A binder for this site on the MoaD/ThiS family protein from unclassified candidate division NC10 had to suit two kinds of chemistry at once: nonpolar side chains exposed on the strands, and charged and polar groups scattered beside them and through the loops. The binder was an antibody Fv. Every structure and binding effect described here was computed, and none was measured.

Target sequence: MARVRFLGLVRDWMRCSSLEADADSLREILRAMREKGGWRLEEKAFRNGDRPIPEMEFLVNGHNVRFLQGVDTALKPEDEVVVFLHRSWAEVPFM

Starting Fv: VH: QVQLVQSGAEVKKPGSSVKVSCKASGGTSRYYFIHWVRQAPGQGLEWIGRILPIFDLANYNQKFKGRATITADKSTSTAYMELSSLRSEDTAVYYCARSDVSNVPVMDYWGQGTLVTVSS VL: QIQLTQSPSSLSASVGDRVTITCSASSSVSYSYWYQQKPGKAPKAWIYYTSNLASGVPSRFSGSGSGTDYTLTISSLQPEDFATYYCQQTYGREETFGGGTKVEIK

Backbone model:
């Protein structure tokens, strides 16, 4: 199963540091995130119900999916997916 | 422009530890990896691991898990690689290298290298 | 962990020769990456995602391959191409380099 790690604000929104998923693509990881995170995550991190906000970054084994196949990026059972927000210093939320 | 400056050469006894530093400067993004790669004399490149300093997230080559520790100090923009239980085959030049999270995933900036000599 | 075998380990060729270096992975990977290293210097990124040239790399270099078999080709070897070339993979959670191919000019 692929291991998904949540960092920074995404970790806070998910209320967990990680998730293991039997997923063949990043799209299935997004579905699992929405199911586990519920309305709280969806309000902050998704638009139109299924599209992650552009500040959300997904790395598959250290590779940004923007340079792969995006949400259709294929996953293998031993892959590590890392999810966080890419923010400028001016956009860092208050603690 | 990004610069990576490493600590100076070290001579160590077998069984001891070494900690090499890598100070990053000149970049505008906090979202980068620092990789550690070593090269024994006359030999090829060997990846030790990497760290994503903003989140203190490290990944290791299984060969070095248990002996290598990669850390970062965000306040000084400095990454560290510590290798314990040194042996003669650990004699190498140790490089740090940077890849940007939001760019093509290549190590496009390298430190000058740090020679670590383990003498018996 | 995925092992990369480069062939040949070294070669000598004349200026103008076509040079091909191979990299074979122990299991399928999505892409290969290549680094050039000259004596006494740190490696430089050379080719990424199998076939894309890094900034400043001359067009006589090319990369190709898929699955387990990848190549770096120099269409017409120049004196400044004397270096060691390393393939790399980053498919899994760990990254690995090939053993290197030293290119010497006759």
């Amino acid at each position: 199963m692929a291991r998904v790690r949540f960092l920074g604000l995404v970790r806070d929104w998910m209320r967990c540091s990680s998730l293991e998923a039997d997923a063949d693509s990043l799209r299935e990881i997004l579905r699992a995130m929405r199911e586990k995170g519920g309305w709280r995550l969806e309000e902050k991190a998704f638009r139109n119900g299924d599209r992650p906000i552009p500040e959300m970054e997904f790395l598959v084994n250290g590779h940004n999916v923007r340079f792969l196949q995006g949400v259709d990026t294929a996953l293998k059972p031993e892959d590590e997916v890392v999810v966080f927000l890419h923010r400028s210093w001016a956009e860092v939320p208050f603690m | 422009q990004v610069q990576l400056v490493q600590s100076g050469a070290e001579v160590k006894k077998p069984g001891s530890s070494v900690k090499v530093s890598c100070k990053a400067s000149g970049g505008t993004s906090r979202y980068y990896f620092i990789h550690w790669v070593r090269q024994a004399p006359g030999q090829g490149l060997e990846w030790i691991g990497r760290i994503l300093p903003i989140f203190d997230l490290a990944n290791y080559n299984q060969k070095f898990k248990g002996r290598a520790t990669i850390t970062a100090d965000k306040s000084t923009s400095t990454a560290y690689m510590e290798l314990s239980s040194l042996r003669s085959e650990d004699t190498a030049v140790y490089y740090c290298a940077r890849s940007d999270v939001s760019n093509v995933p290549v190590m496009d900036y390298w430190g000058q290298g740090t020679l670590v000599t383990v003498s018996s | 962990q995925i092992q990369l075998t480069q062939s040949p380990s070294s070669l000598s060729a004349s200026v103008g020769d076509r040079v091909t270096i191979t990299c074979s992975a122990s299991s399928s990977v999505s892409y290969s990456y290549w680094y050039q290293q000259k004596p006494g210097k740190a490696p430089k990124a050379w080719i990424y995602y199998t076939s894309n040239l890094a900034s400043g790399v001359p067009s006589r270099f090319s990369g190709s391959g898929s699955g387990t078999d990848y190549t770096l080709t120099i269409s017409s070897l120049q004196p400044e191409d004397f270096a060691t070339y390393y393939c790399q993979q980053t498919y899994g959670r760990e990254e690995t380099f090939g053993g290197g191919t030293k290119v010497e000019i006759k």

Numbering is sequential along each chain and follows no antibody scheme. Binder residues are marked heavy or light, and all others belong to the target. Each mutant was built on and compared with the template, the best design at that point.

With heavy Y31L and light Y91W/R93S, the target was predicted to be held far more weakly. Heavy Leu31 kept Phe84 and reached Trp89, but lacked the tyrosine's His86 contact and hydrogen bonds to the Leu85 and Arg87 backbone. The light replacements gave up bonds to Asn61, Lys76 and Glu78. The Fv shifted and lost further contacts, and no single replacement could be blamed.

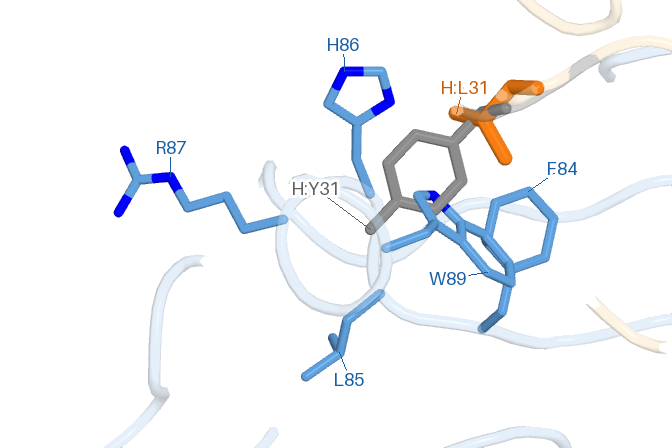
Heavy Y31L is shown with the old side chain gray, the new one orange, and target Phe84, Leu85, His86, Arg87 and Trp89 blue. These views use one predicted model apiece and draw its polar contacts as dashes; the description keeps to bonds found in a majority of the models.

As long as heavy N103T was included, the binder was expected to track the template closely. Asparagine and threonine both only grazed Phe67.

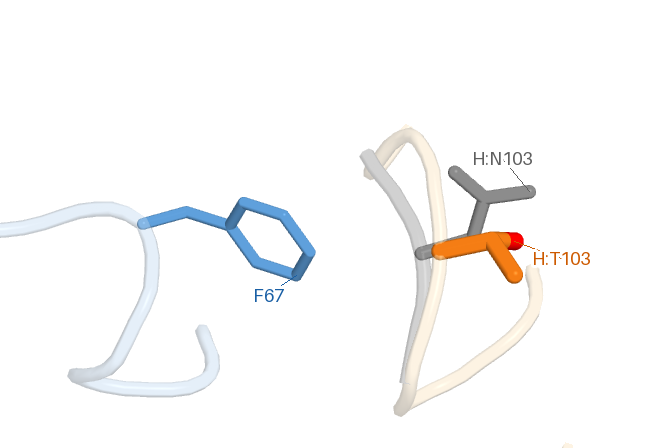
Heavy N103T is shown beside target Phe67.

As a result of heavy F55N, predicted affinity fell steeply. The phenylalanine had rested against Leu7 and Phe84, and without it the Fv could not be placed reliably. A small polar amide was presumably a poor cover for this nonpolar patch.

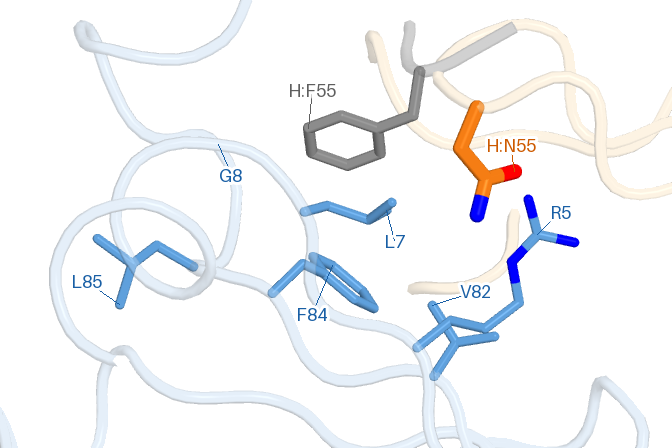
Heavy F55N is shown with target Leu7, Gly8, Val82 and Phe84.

With light R93S adopted, the target was predicted to be held more tightly, and this mutant became the template. The arginine had bonded to the Glu78 backbone and leaned on Glu80, but sat near the positive charge of Arg3. Serine made little contact, while the light Ser28 backbone gained a hydrogen bond to Lys76. Relief of repulsion probably outweighed the lost contacts.

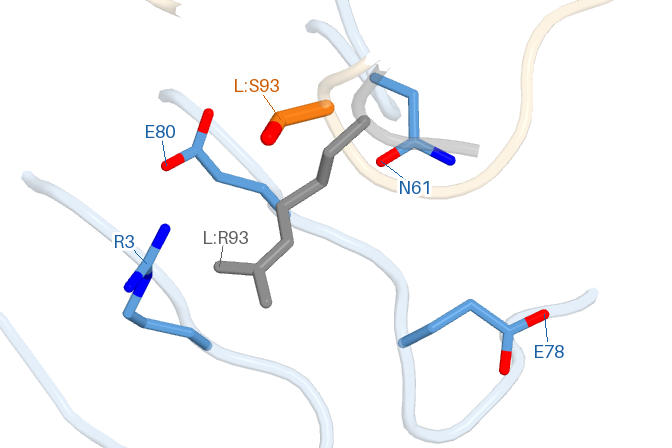
Light R93S is shown with target Arg3, Asn61, Glu78 and Glu80.

Carrying heavy S102T/V104K and light Y91R, the binder was expected to underperform the template. Heavy Thr102 traded a hydrogen bond to His86 for packing against Glu57 and His86, and heavy Lys104, like the valine, only brushed Phe67. Light Arg91 lost the contact that the tyrosine now made with Glu78, and heavy Asn59 lost its bond to Glu80. Any of these losses may have contributed.

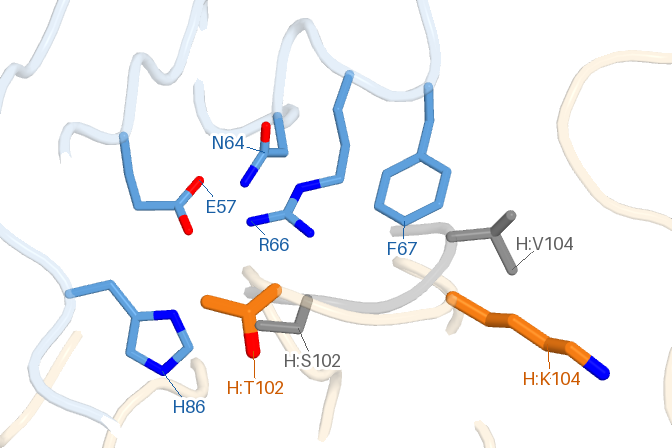
Heavy S102T/V104K is shown with target Glu57, Phe67 and His86.

After light Y49I, computed affinity held. Isoleucine kept Phe67 but not Leu68, and light Thr90 lost a hydrogen bond to His63, apparently at little cost. The tyrosine was retained.

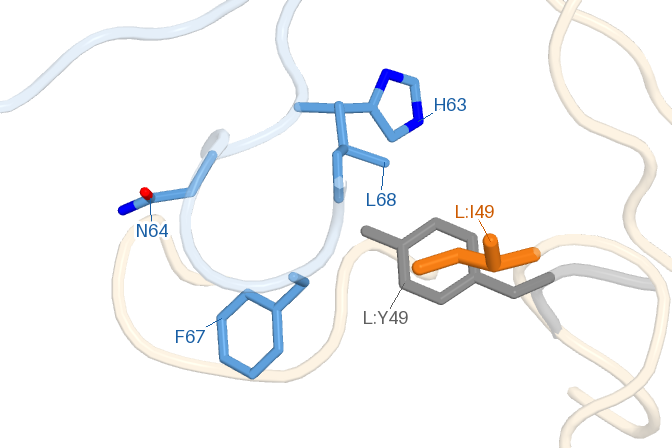
Light Y49I is shown with target His63, Phe67 and Leu68.

With heavy L57F, the modelled grip on the target tightened, and the replacement was carried forward. Leucine had touched only Val82, whereas phenylalanine also reached Arg5 and Leu7. The broader ring likely buried more of the strand surface next to heavy Phe55.

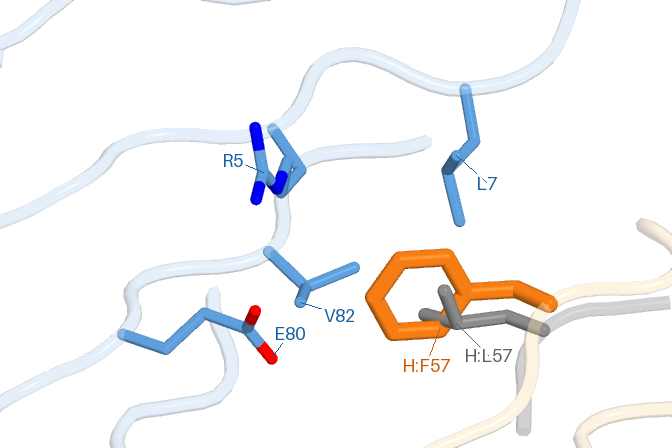
Heavy L57F is shown with target Arg5, Leu7, Glu80 and Val82.

With heavy P105T included, the binder was predicted to stay level with the template, which was kept. Threonine lay against His63 as proline had, and the loss of a contact between heavy Val101 and Phe84 made no evident difference.

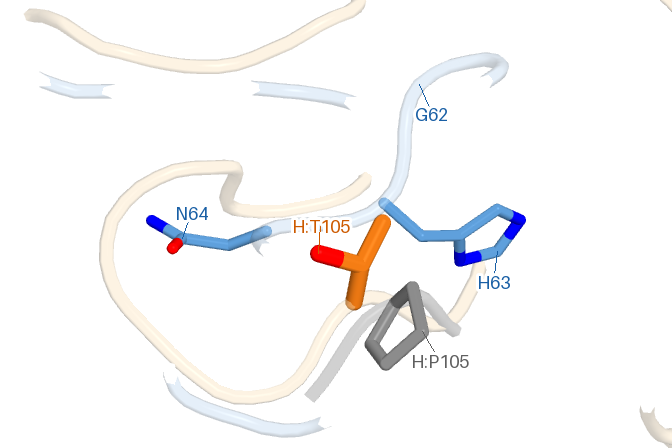
Heavy P105T is shown with target Gly62, His63 and Asn64.

Following heavy N103F, predicted affinity was about unchanged. Even this large ring only skimmed Phe67, suggesting a position at the margin of the site. Heavy Val101 lost Phe84 and light Thr90 its bond to His63, and the template stood.

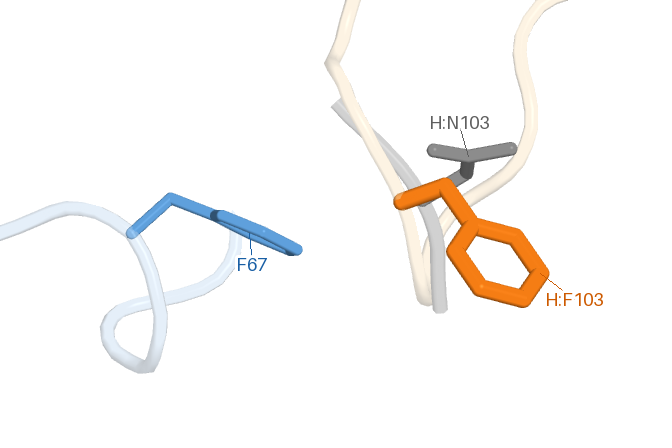
Heavy N103F is shown beside target Phe67.

With heavy S102L/P105T and light Y49K adopted, the target was expected to be held more tightly, and all three entered the template. Heavy Leu102 exchanged the serine's bond to His86 for packing across Glu57, Phe84 and His86. Heavy Thr105 kept His63 and bonded to the Gly62 backbone, while light Lys49 replaced packing against Phe67 and Leu68 with a bond to the Phe67 backbone. Since heavy P105T alone had been neutral, the gain probably came from its companions or from the combination.

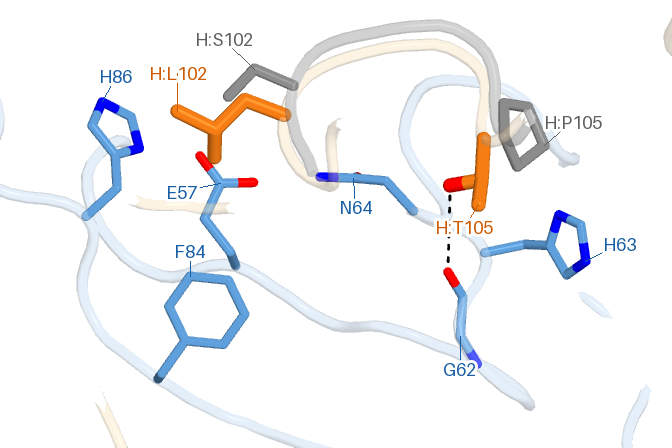
Heavy S102L/P105T is shown with target Glu57, Gly62, His63, Phe84 and His86.

Bearing light Y31A, the binder was predicted to match the template, which stayed in place. Alanine lost both the tyrosine's contact with Leu68 and its hydrogen bond to Gln69, so the contacts did not explain this tolerance.

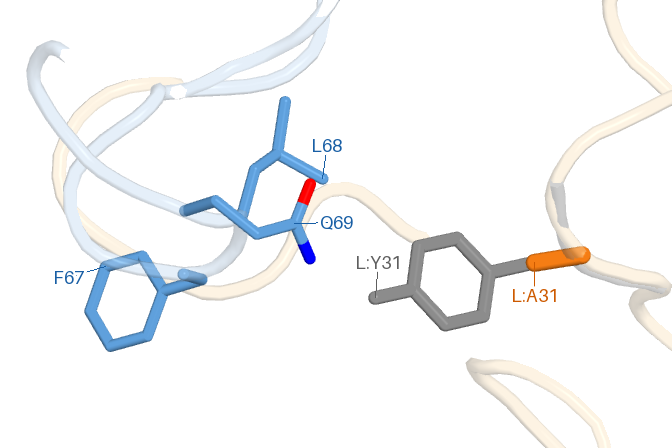
Light Y31A is shown with target Phe67, Leu68 and Gln69.

As a result of heavy R50D/F55Y/N103L, computed affinity dropped sharply, and no dependable binding arrangement emerged. Heavy Arg50 and Asn103 had made only glancing contacts, while heavy Phe55 had covered Leu7, Gly8 and Phe84. An added hydroxyl may have suited that patch badly, or the charge reversal may have unsettled the antibody's loops; the mutant did not separate these possibilities.

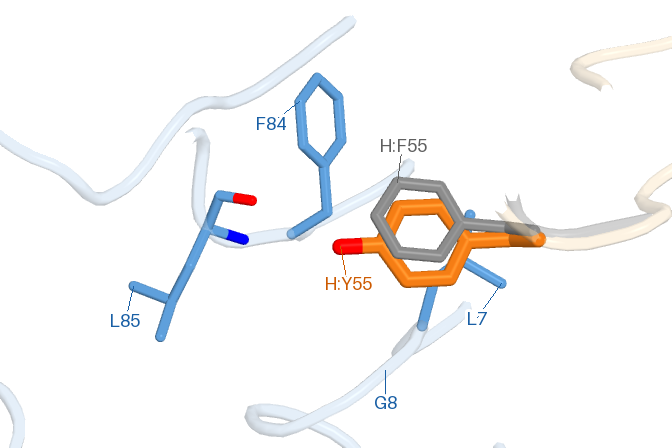
Heavy F55Y, laid onto the earlier design's pose, is shown with target Leu7, Gly8, Phe84 and Leu85.

With heavy F33H and light Y91S/E95N, the target was predicted to be held more weakly. Heavy His33 kept Gly62 but lost Leu59, light Ser91 lost the tyrosine's packing and hydrogen bond at Glu78, and light Asn95 lost faint contacts with Asn61 and His63. Heavy Phe57 gained Glu80, but reduced coverage at the two aromatic positions plausibly mattered more.

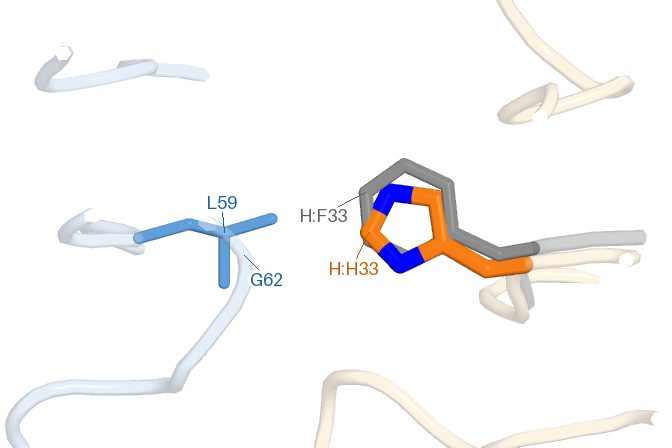
Heavy F33H is shown with target Leu59 and Gly62.

As long as light Y31W was present, the binder was expected to keep pace with the template. Tryptophan retained Leu68 and exchanged the Gln69 bond for contact with His63. It was not carried forward.

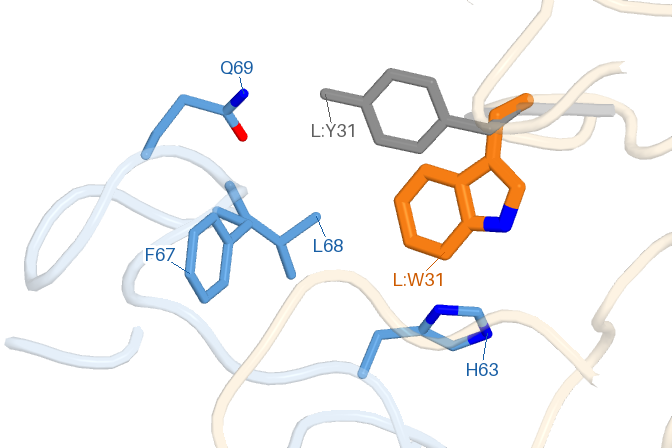
Light Y31W is shown with target His63, Leu68 and Gln69.

After heavy R30K/L52W/F55T, predicted affinity decreased greatly, and the Fv's placement became uncertain. Heavy Arg30 had scarcely reached Arg87 and Glu91, and heavy Leu52 had only brushed Leu7. Removing the heavy Phe55 ring from Leu7, Gly8 and Phe84 was the likeliest cause, given heavy F55N, although crowding by the tryptophan could not be excluded.

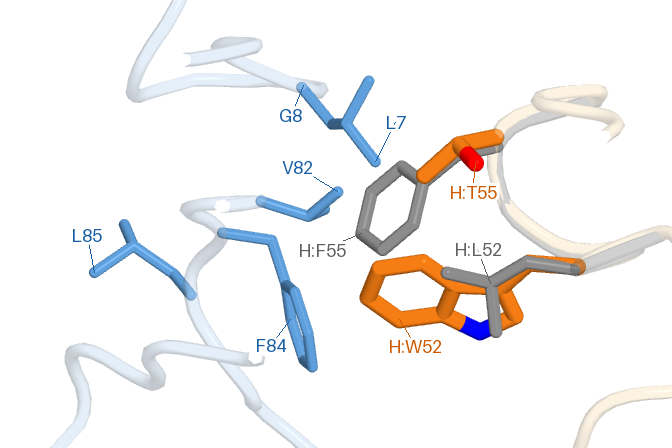
Heavy L52W/F55T, laid onto the earlier design's pose, is shown with target Leu7, Gly8, Val82 and Phe84.

With heavy V104I, the target was predicted to be held about equally tightly, and valine stayed. Both side chains lay against Phe67, and the extra carbon found no new partner.

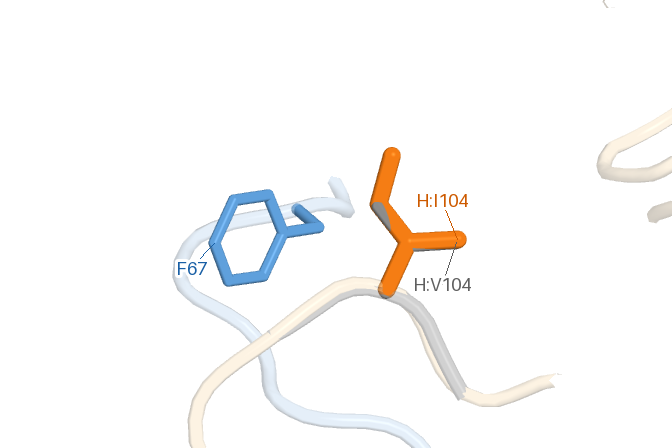
Heavy V104I is shown beside target Phe67.

With heavy F33Y included, modelled binding remained close to that of the template, which was kept. Tyrosine preserved the Leu59 and Gly62 contacts, so this position seemed to have room for a hydroxyl. Heavy Phe57 gained Glu80 without evident benefit.

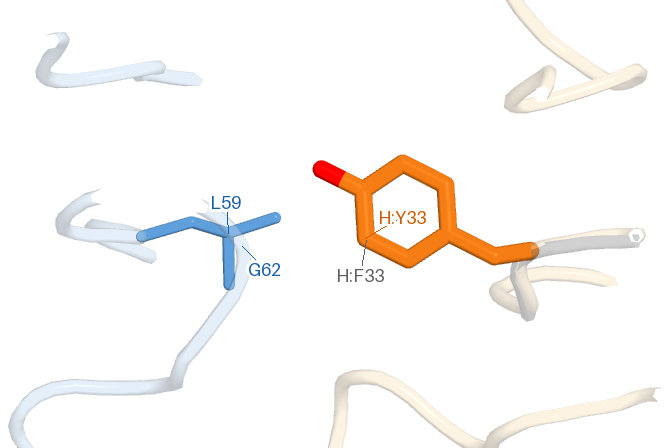
Heavy F33Y is shown with target Leu59 and Gly62.

Following light Y31F, computed affinity held and the template was unchanged. Phenylalanine touched His63 and Leu68 without bonding to Gln69. Together with alanine and tryptophan, it suggested that this position cared little about side-chain size.

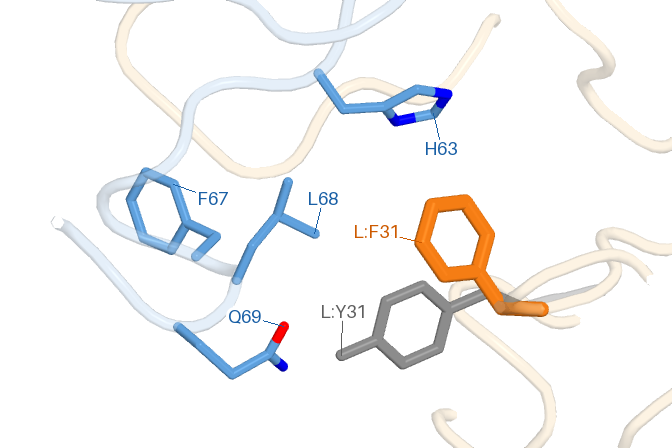
Light Y31F is shown with target His63, Leu68 and Gln69.

The best design overall carried heavy L57F/S102L/P105T and light Y49K/R93S, and was predicted to bind far better than the starting Fv.

Its sequence: VH: QVQLVQSGAEVKKPGSSVKVSCKASGGTSRYYFIHWVRQAPGQGLEWIGRILPIFDFANYNQKFKGRATITADKSTSTAYMELSSLRSEDTAVYYCARSDVLNVTVMDYWGQGTLVTVSS VL: QIQLTQSPSSLSASVGDRVTITCSASSSVSYSYWYQQKPGKAPKAWIYKTSNLASGVPSRFSGSGSGTDYTLTISSLQPEDFATYYCQQTYGSEETFGGGTKVEIK

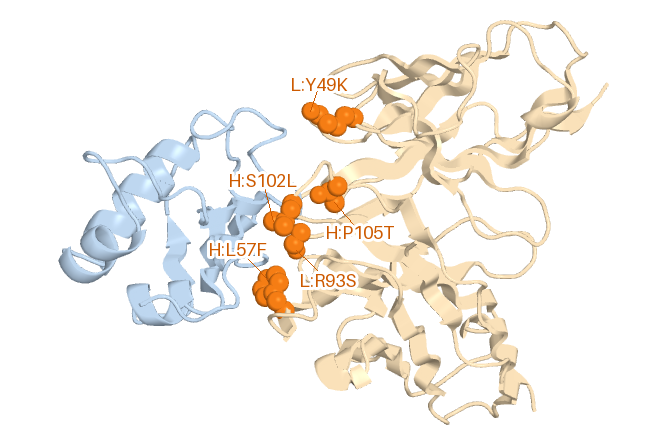
The whole final complex is shown with the target pale blue, the binder pale orange and the side chains that differ from the start as orange spheres.

The predictions favored aromatic cover for the target's strands: heavy Phe55 over Leu7, Gly8 and Phe84, heavy Phe57 over Arg5, Leu7 and Val82, and phenylalanine or tyrosine at heavy position 33 over Leu59. Around these, heavy Tyr31 and light Tyr91 combined packing with hydrogen bonds, though neither was replaced alone. Nonpolar heavy Leu102 was favored as a set with heavy Thr105 and light Lys49, which bonded to the target's loop backbone, and a small neutral serine was preferred at light position 93. Heavy position 103 and light position 31 accepted varied side chains without gain. The predictions argued against placing a positive charge near target Arg3, against the combinations that removed heavy Tyr31 or light Tyr91, and above all against replacing heavy Phe55, since every mutant lacking it fared far worse.